# Shaping a nanobody against an Arthrobacter tail terminator

The target was a tail terminator protein from Arthrobacter, possibly a single domain of it. The site considered here combined helical surface, a neighbouring loop and a short stretch of strand.

Target sequence: MTVVYGSTGFRIRLLTAIGQYLGTAQVGRWMTSGTYLSTDTAITIDVLPATPDKGIAMTLYPVSDSLGTDTVIGLQLRIRGKANDRISDKDIVDRAFDALHGVNGITLDGIPIVLIEHKSGAALGPDGNNRLEHTANYYITLTRTGPNRDD

Starting binder, a 126-residue nanobody: EVQLQASGGGLVQAGGSLRLSCAASGRTDSLAYMAWFRQAPGKEREFVTAIFWPVGPTSYTDSVKGRFTISRDNAKNTVYLEMNSLKPEDTAVYYCATIGIGYDYDPKRPENYDYWGQGTQVTVSS

The two are predicted to dock like this:
């Protein structure tokens, strides 16, 4: 069987699915094209853009991968609030938590999600434009298939 | 493909209570919002309430806040609408609707919902 997750590998497919999920949950805005509005919270892969101020950059990292049915992948959110503001960064952290922590038994773009759990976070202080940043780390337990996995 | 079956409507006096149910079947593992809309005679269909299915956040139109409660039973793929302190102006056909996980949707707009139940009549007499 040809595994078709678009033209991209599993990592980009999962990040895209999480971006769509967070956008649907109204945590921020996930766009495939166009320009974010200044009032948006931009959901992006890897890199917080220069604008808008508010953003969530997503990265994945390995946690554990048994050759059985389940894999645990780390998701780090790097979250940034509005310039000169002490509230919006925390609001974004809380919205992300409310959307992700405790998710179970759903499928994201054909990937069965067993559980998502918040694991850690840190306040990073301001960036060069006085925008407060945070990290928030989640473990995603999911089912993944591939050429070297039990199916 | 999702099928929705709404039930629980009826006739009730003002100040009374009803509980509506909306059971989902079919491909229910990718649902994002389940919502109730209502349509009174001669009026457009209006948003009542929605629940974000994966984790449970809820929203309500102002006129029902404090009186109506949406809840879910994931084991039965069912949402409930508990309606208390009912008023004659709550008289309408109540529709449940659902939309899947995708792009940025406004859950209050009926045109964004892909699947609809047949509706159940709620009549509140004075």
């Amino acid at each position: 069987m040809t595994v078709v997750y678009g033209s991209t590998g599993f990592r980009i497919r999962l990040l895209t699915a999480i971006g769509q999920y967070l956008g649907t949950a109204q945590v921020g805005r996930w766009m495939t094209s166009g320009t974010y509005l200044s009032t948006d919270t931009a959901i992006t892969i890897d890199v917080l853009p220069a604008t808008p101020d508010k953003g969530i950059a997503m990265t994945l990292y390995p946690v554990s991968d048994s050759l059985g049915t389940d894999t645990v992948i780390g998701l780090q959110l790097r979250i940034r609030g509005k310039a000169n503001d002490r509230i919006s960064d925390k609001d974004i952290v809380d919205r992300a938590f409310d959307a992700l922590h405790g998710v179970n038994g759903i499928t994201l773009d054909g990937i069965p999600i067993v559980l998502i759990e918040h694991k850690s976070g840190a306040a990073l202080g301001p960036d060069g434009n006085n925008r407060l940043e945070h990290t928030a780390n989640y473990y995603i337990t999911l089912t993944r298939t591939g050429p070297n996995r039990d199916d | 493909e999702v099928q929705l079956q709404a039930s629980g409507g009826g006739l009730v006096q003002a100040g009374g209570s009803l509980r509506l149910s909306c059971a989902a079947s079919g491909r229910t593992d990718s649902l994002a919002y389940m919502a109730w809309f209502r349509q009174a005679p001669g009026k457009e269909r209006e948003f009542v309430t929605a629940i974000f299915w994966p984790v449970g956040p809820t929203s309500y139109t102002d006129s029902v806040k404090g009186r109506f409660t949406i809840s879910r039973d994931n084991a039965k793929n069912t949402v409930y609408l508990e309606m208390n302190s009912l008023k004659p102006e709550d008289t309408a056909v109540y529709y449940c609707a659902t939309i899947g996980i995708g792009y940025d949707y406004d859950p209050k707009r009926p045109e964004n919902y892909d699947y609809w139940g047949q509706g159940t009549q709620v009549t509140v007499s004075s």

Residues are numbered sequentially along each chain, not by an antibody scheme. All structures and effects came from comparing computer predictions, and none was measured. Each step changed the best design so far, called the reference. The first reference had no reliably modelled position on the target.

## S30F, A32K and Y33F

The first step changed three binder residues in CDR1, none with known contacts. There was reason to expect weaker binding. The variant also lacked a reliable placement, so no contact explained the result, and it was dropped.

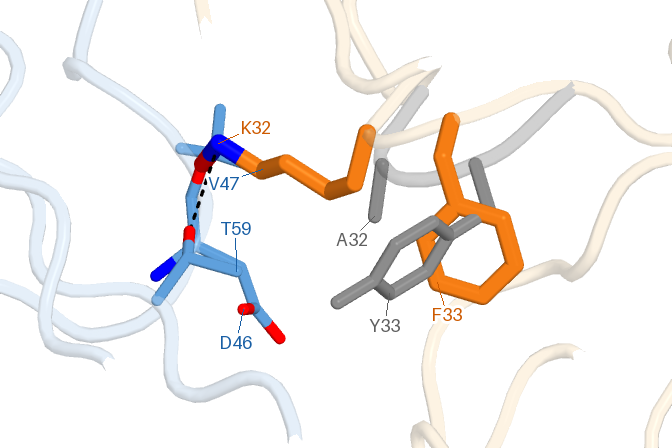
A32K and Y33F near target D46, V47 and T59, with the old binder laid onto the new pose, old side chains in gray, new ones in orange and target residues in blue. Only one of the repeated predictions is pictured each time, with dashes for its possible hydrogen bonds; some don't hold up in repeat predictions, and the text doesn't count them.

## D29H and Y103F

Binder D29 in CDR1 became histidine, and Y103 in CDR3 lost its hydroxyl; neither had known partners. The variant was expected to fall short of the reference. Its position remained uncertain, and both changes were discarded.

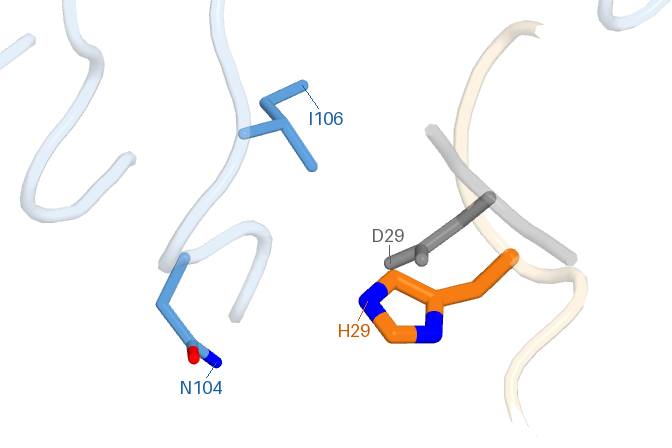
D29H near target N104 and I106, with the old binder laid onto the new pose.

## F52D, G102A, Y103K and P107F

This step changed one binder residue in CDR2 and three in CDR3, again without known contacts. Predicted affinity decreased. No dependable complex emerged to show why, and the reference stayed.

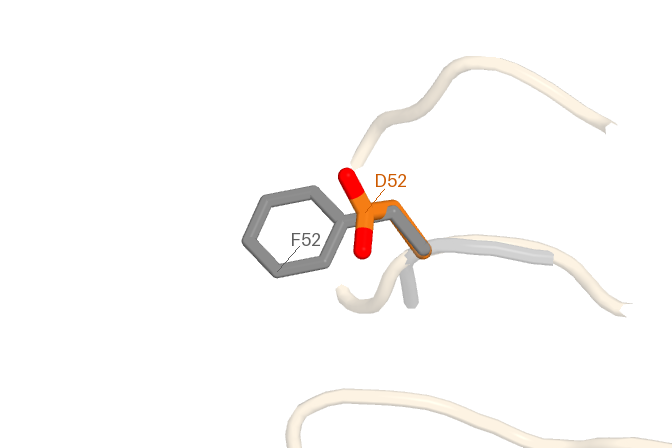
F52D, with the old binder laid onto the new pose and no target residue close enough to draw.

## D29V and Y103I

Binder D29 and Y103, still without assigned partners, took branched hydrophobic side chains. With these introduced, computed affinity fell. The binding arrangement stayed unresolved, and neither was kept.

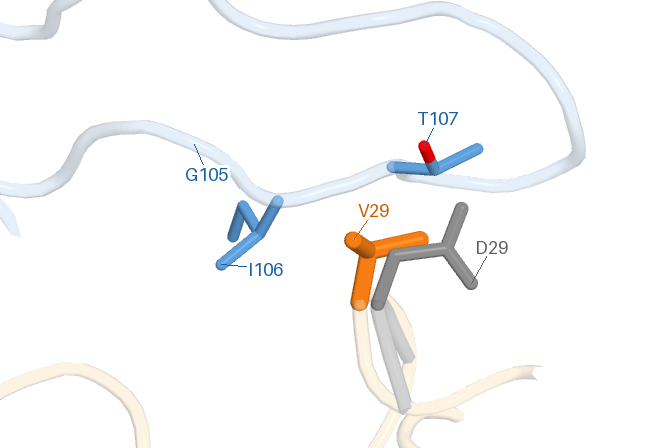
D29V near target G105, I106 and T107.

## V55T and Y103F

Binder V55 in CDR2 became the similarly shaped but polar threonine, alongside Y103F. Neither old residue had established contacts. The prediction was tighter binding, and the pair was carried forward.

The binder now had a credible position. Its T55 hydrogen-bonded to the backbone of target D98 and rested against target V103, while its F103 backbone bonded to target T24. The new hydroxyl may have helped anchor CDR2, although V55T was never tested alone.

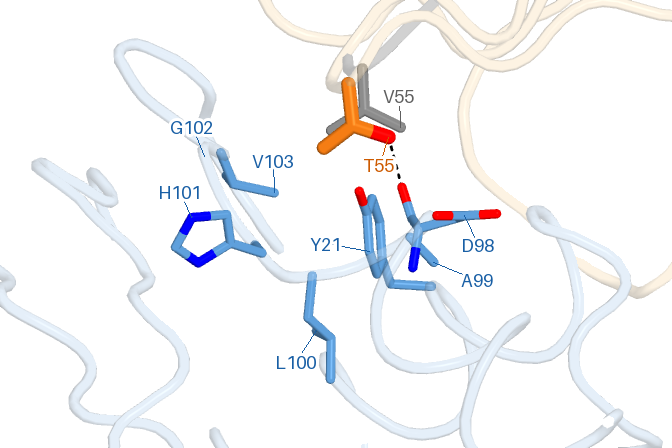
V55T near target Y21 and the stretch from D98 to V103.

## P57K, F103G and D104N

Binder P57 had leaned on target D98, and binder F103 had bonded to T24 through its backbone. Binder D104 had touched target G23, hydrogen-bonded to Q26 and formed a salt bridge with R29. With all three changed, the design was predicted to be a far better binder and became the reference.

K57 made no lasting contact. G103 added a backbone-to-backbone bond with target T24, while N104 lay against target R29 and W30 and bonded to the W30 backbone. Elsewhere, binder D29 reached target T107, binder Y33 bonded to Q26 and binder F52 met T24. Binder T55 lost its earlier contacts, and Y105 its bond to Q26. Glycine's flexibility plausibly let CDR3 settle against the helix, but the three changes shared the credit.

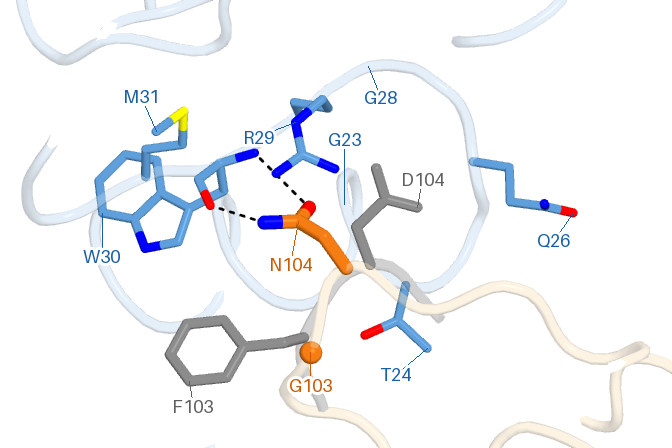
D104N and F103G near target T24, Q26, R29 and W30.

## Y33R and T55R

Binder Y33 had packed against target T24 and bonded to its backbone and to Q26; binder T55 had touched target A99. There was reason to expect that arginine at both positions made binding far weaker. The variant lost its reliable placement and was rejected. Long, charged side chains may have fitted these close contacts poorly.

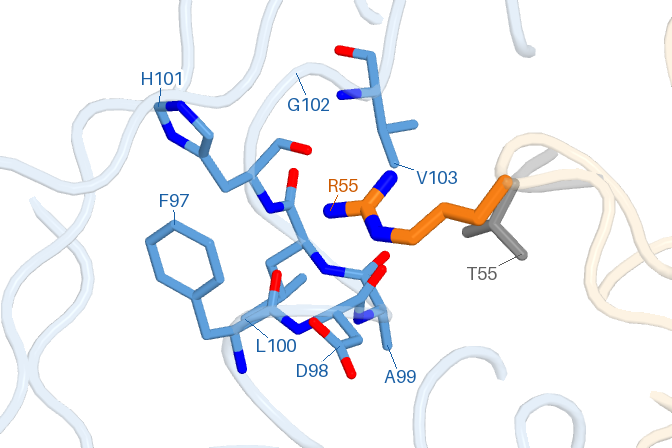
T55R near target F97 to V103, with the variant laid onto the earlier design's pose.

## I99V

Binder I99 in CDR3, which had no persistent target contact, was shortened by one carbon. The variant was expected to surpass the reference, and it took over. Valine made no steady contact either, so contacts did not explain the gain; an effect on loop shape was one possibility.

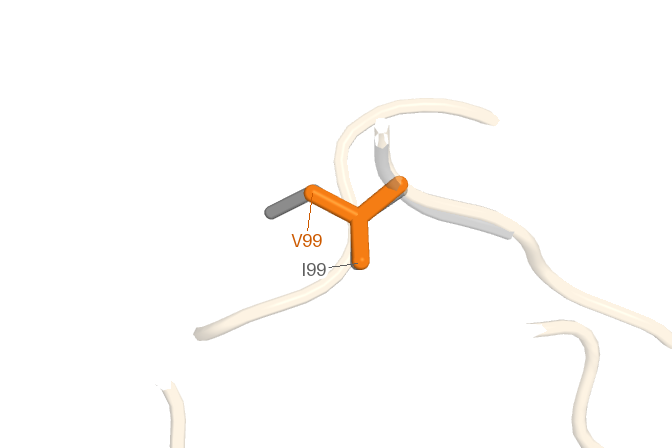
I99V, with no target residue close enough to draw.

## Y105I

Binder Y105 had rested on target T24. With isoleucine in its place, predicted affinity was about the same, and the reference stayed. I105 also rested on T24, though binder Y33 lost its bond to Q26. This contact apparently did not need an aromatic ring.

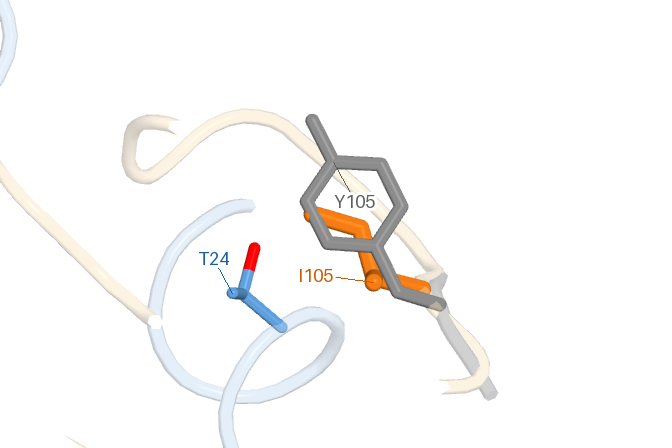
Y105I beside target T24.

## G100L, Y105I, P107Y and N112E

Among these CDR3 residues, Y105 had touched target T24 and P107 target Q26, while G100 and N112 had no stable partners. With the four changes introduced, computed affinity rose, and all were kept.

I105 stayed on T24 and added a backbone bond to Q26, Y107 lay against Q26, and L100 and E112 made no steady contact. Binder S30 gained a bond to the backbone of target T107, and binder G103 one to that of Q20, while Y33 lost its bond to Q26. Since Y105I alone had been neutral, the gain probably involved the other changes, perhaps through better seating of the loops.

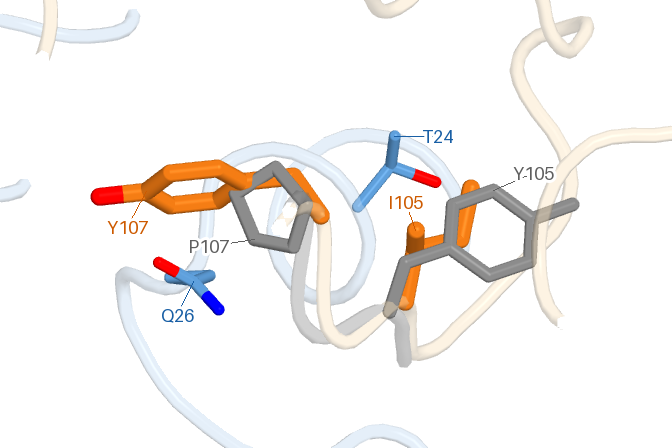
Y105I and P107Y beside target T24 and Q26.

## I105Q and D106L

Binder I105 had packed against target T24 and bonded to Q26 through its backbone, while binder D106 had only grazed Q26. The prediction for this pair was much looser binding, and it was discarded.

Q105 kept the Q26 bond but moved to target G23 and bonded to the G28 backbone; L106 found no steady partner. Binder G103 lost its backbone-to-backbone bonds with Q20 and T24, and binder N104 its packing against R29. One new polar contact seemingly could not compensate for a displaced CDR3.

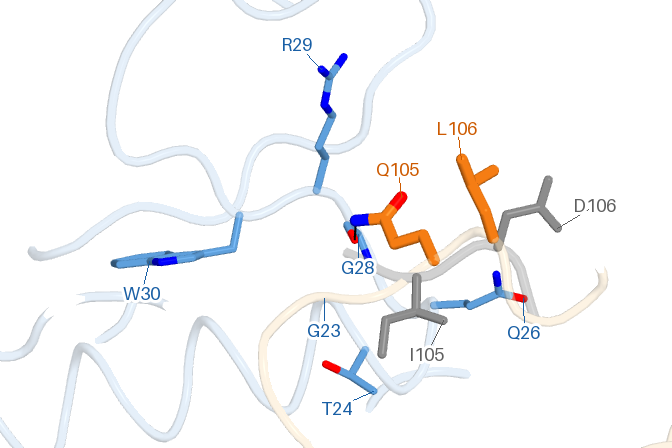
I105Q and D106L near target G23, T24, Q26 and G28.

## F52L and N104L

Binder F52 had covered target Y21, T24 and A25, and binder N104 had touched R29 and bonded to the W30 backbone. With leucine at both, the design was predicted to be a far worse binder and was dropped.

L52 reached only A25, and L104 only G23. Binder P54 and T55 gained contacts around target V103, but binder D29 lost a bond to T107, I101 its contact with L108, and G103 its bond to Q20. Leucine has neither a broad ring nor a hydrogen-bonding side chain, and either loss could have shifted the binder.

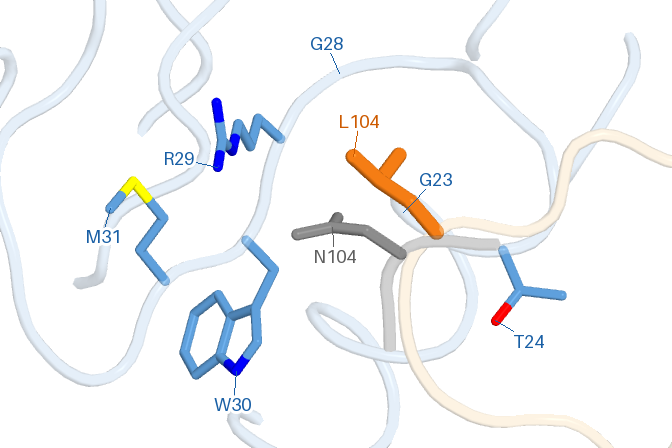
N104L near target G23, R29 and W30.

## G103F

Binder G103 had made backbone-to-backbone bonds with target Q20 and T24. There was reason to expect that restoring phenylalanine weakened binding, so glycine stayed. F103 packed against target W30 and kept one bond to T24, but lost both backbone-to-backbone bonds. This isolated change suggested that close main-chain approach mattered more here than added hydrophobic contact.

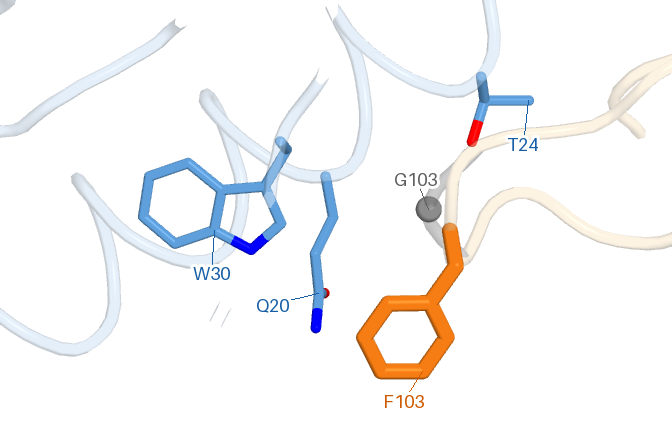
G103F near target Q20, T24 and W30.

## F52Y and I105P

Binder F52 had lain across target Y21, T24 and A25, and binder I105 had contacted T24 and Q26. Given these changes, the variant was expected to fall far short of the reference. It could not be placed reliably and was rejected. The added hydroxyl may have crowded the helix, or proline, lacking a backbone NH, may have disrupted the bond to Q26.

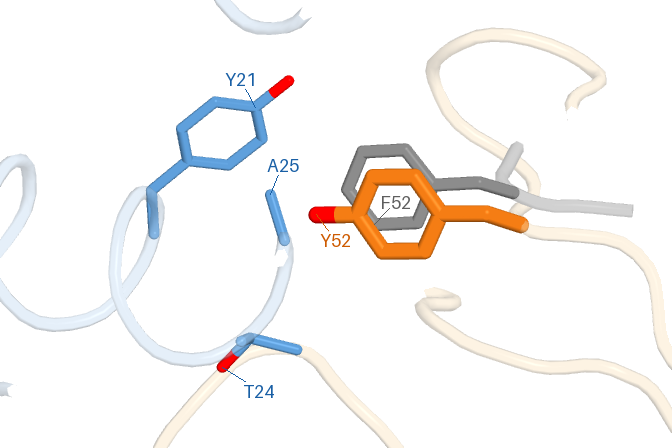
F52Y near target Y21, T24 and A25.

## F52T and N104L

This step replaced binder F52, on the target helix, and binder N104, against target R29 and W30. Predicted affinity decreased sharply, and the reference stayed. No trustworthy complex remained. As with the two leucines, losing the ring and the polar group together probably removed too much support.

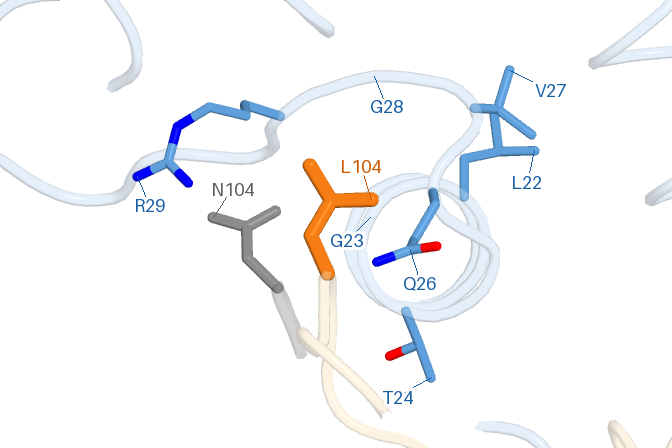
N104L near target G23, Q26 and R29, with the variant laid onto the earlier design's pose.

## S30Y and N104I

Binder S30 had hydrogen-bonded to the backbone of target T107, and binder N104 to that of W30. With tyrosine and isoleucine introduced, computed affinity fell steeply. The binder's position became uncertain, and neither change was kept. Both replacements were probably ill suited to bonding closely with the target's main chain.

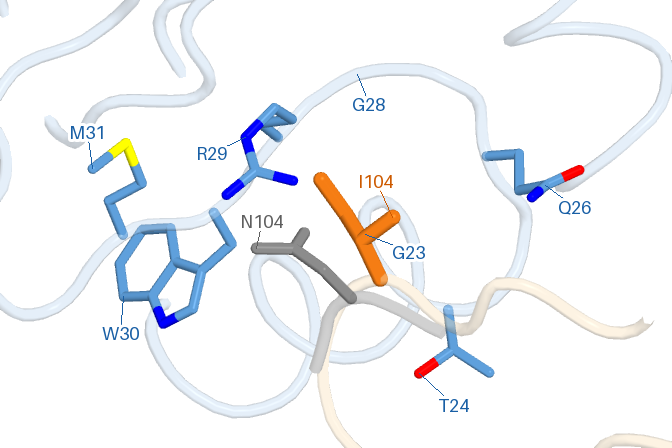
N104I near target R29 and W30, with the variant laid onto the earlier design's pose.

## D29Y, G102N and N104D

Binder D29 had packed and hydrogen-bonded against target T107, the backbone of binder G102 had bonded to T24, and binder N104 had engaged R29 and W30. The prediction was much looser binding, and the set was discarded.

N102 kept the T24 bond, and D104 kept its predecessor's contacts while adding a salt bridge to R29. Y29, however, only brushed target G105, I106 and T107. The lost grip on the strand was the likeliest cause, though it was not isolated.

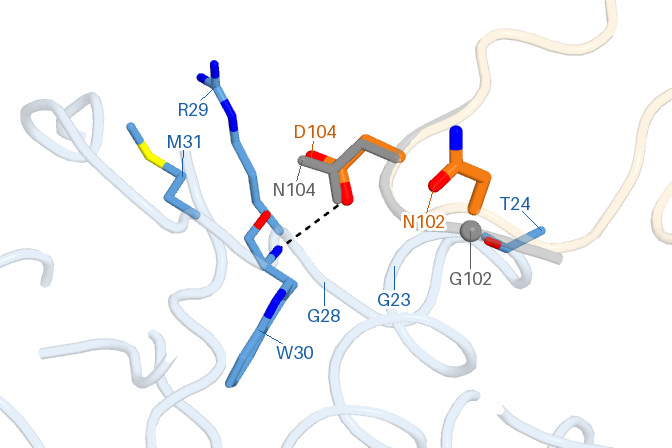
N104D and G102N near target T24, R29 and W30.

## I101M and G103F

Binder I101 had packed against target Y21 and L108, while binder G103 had bonded to Q20 and T24. The variant was predicted to be a far worse binder and was not retained.

M101 kept both partners and added T24. F103 touched W30 but made none of glycine's bonds, and binder S30 lost its bond to T107. The predicted loss exceeded that of G103F alone, suggesting that methionine compounded the disturbance.

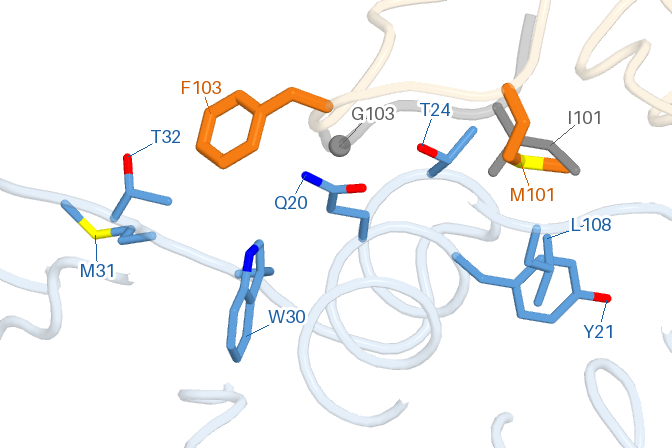
G103F and I101M near target Q20, Y21, T24, W30 and L108.

## The resulting design

The best design carried V55T, P57K, I99V, G100L, Y103G, D104N, Y105I, P107Y and N112E relative to the start. It had a confidently modelled interface and was predicted to bind far better than the starting nanobody.

Its sequence: EVQLQASGGGLVQAGGSLRLSCAASGRTDSLAYMAWFRQAPGKEREFVTAIFWPTGKTSYTDSVKGRFTISRDNAKNTVYLEMNSLKPEDTAVYYCATVLIGGNIDYKRPEEYDYWGQGTQVTVSS

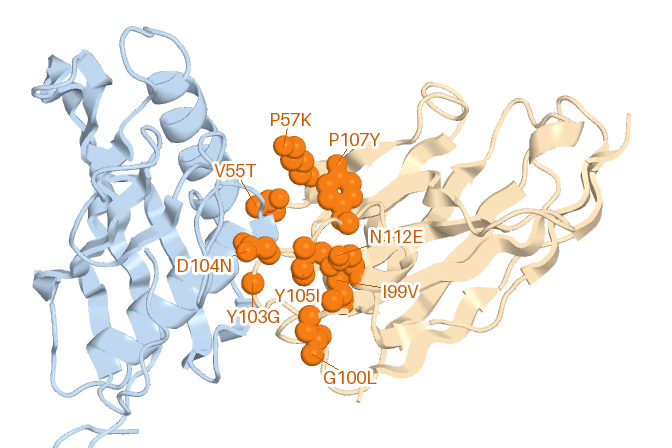
The whole final complex, with the target in pale blue, the binder in pale orange and side chains that differ from the start as orange spheres.

## What this target wants from a binder

The predictions favored a CDR3 lying close against the target helix, with binder G102 and G103 bonding through their backbones to T24, and G103 also to Q20. Around them, they favored hydrophobic packing: binder F52 on target Y21, T24 and A25, P54 on Y21 and I106, and I101 on Y21 and L108. Binder Y33 and I105 also met T24, with tyrosine serving about equally at 105, while binder Y107 rested on Q26 and T55 on A99.

At the edges, the favored designs used small polar side chains: binder D29 and S30 at target T107, and binder N104 at target R29 and W30.

The clearest thing to avoid was bulk at binder position 103. Replacing F52, putting hydrophobic residues at 104, enlarging 29 or 30, and placing arginine at 33 and 55 or glutamine or proline at 105 were also disfavored, though only in combined changes. Overall, the predictions favored preserving hydrogen bonds to the target's backbone over adding side-chain contacts at their expense.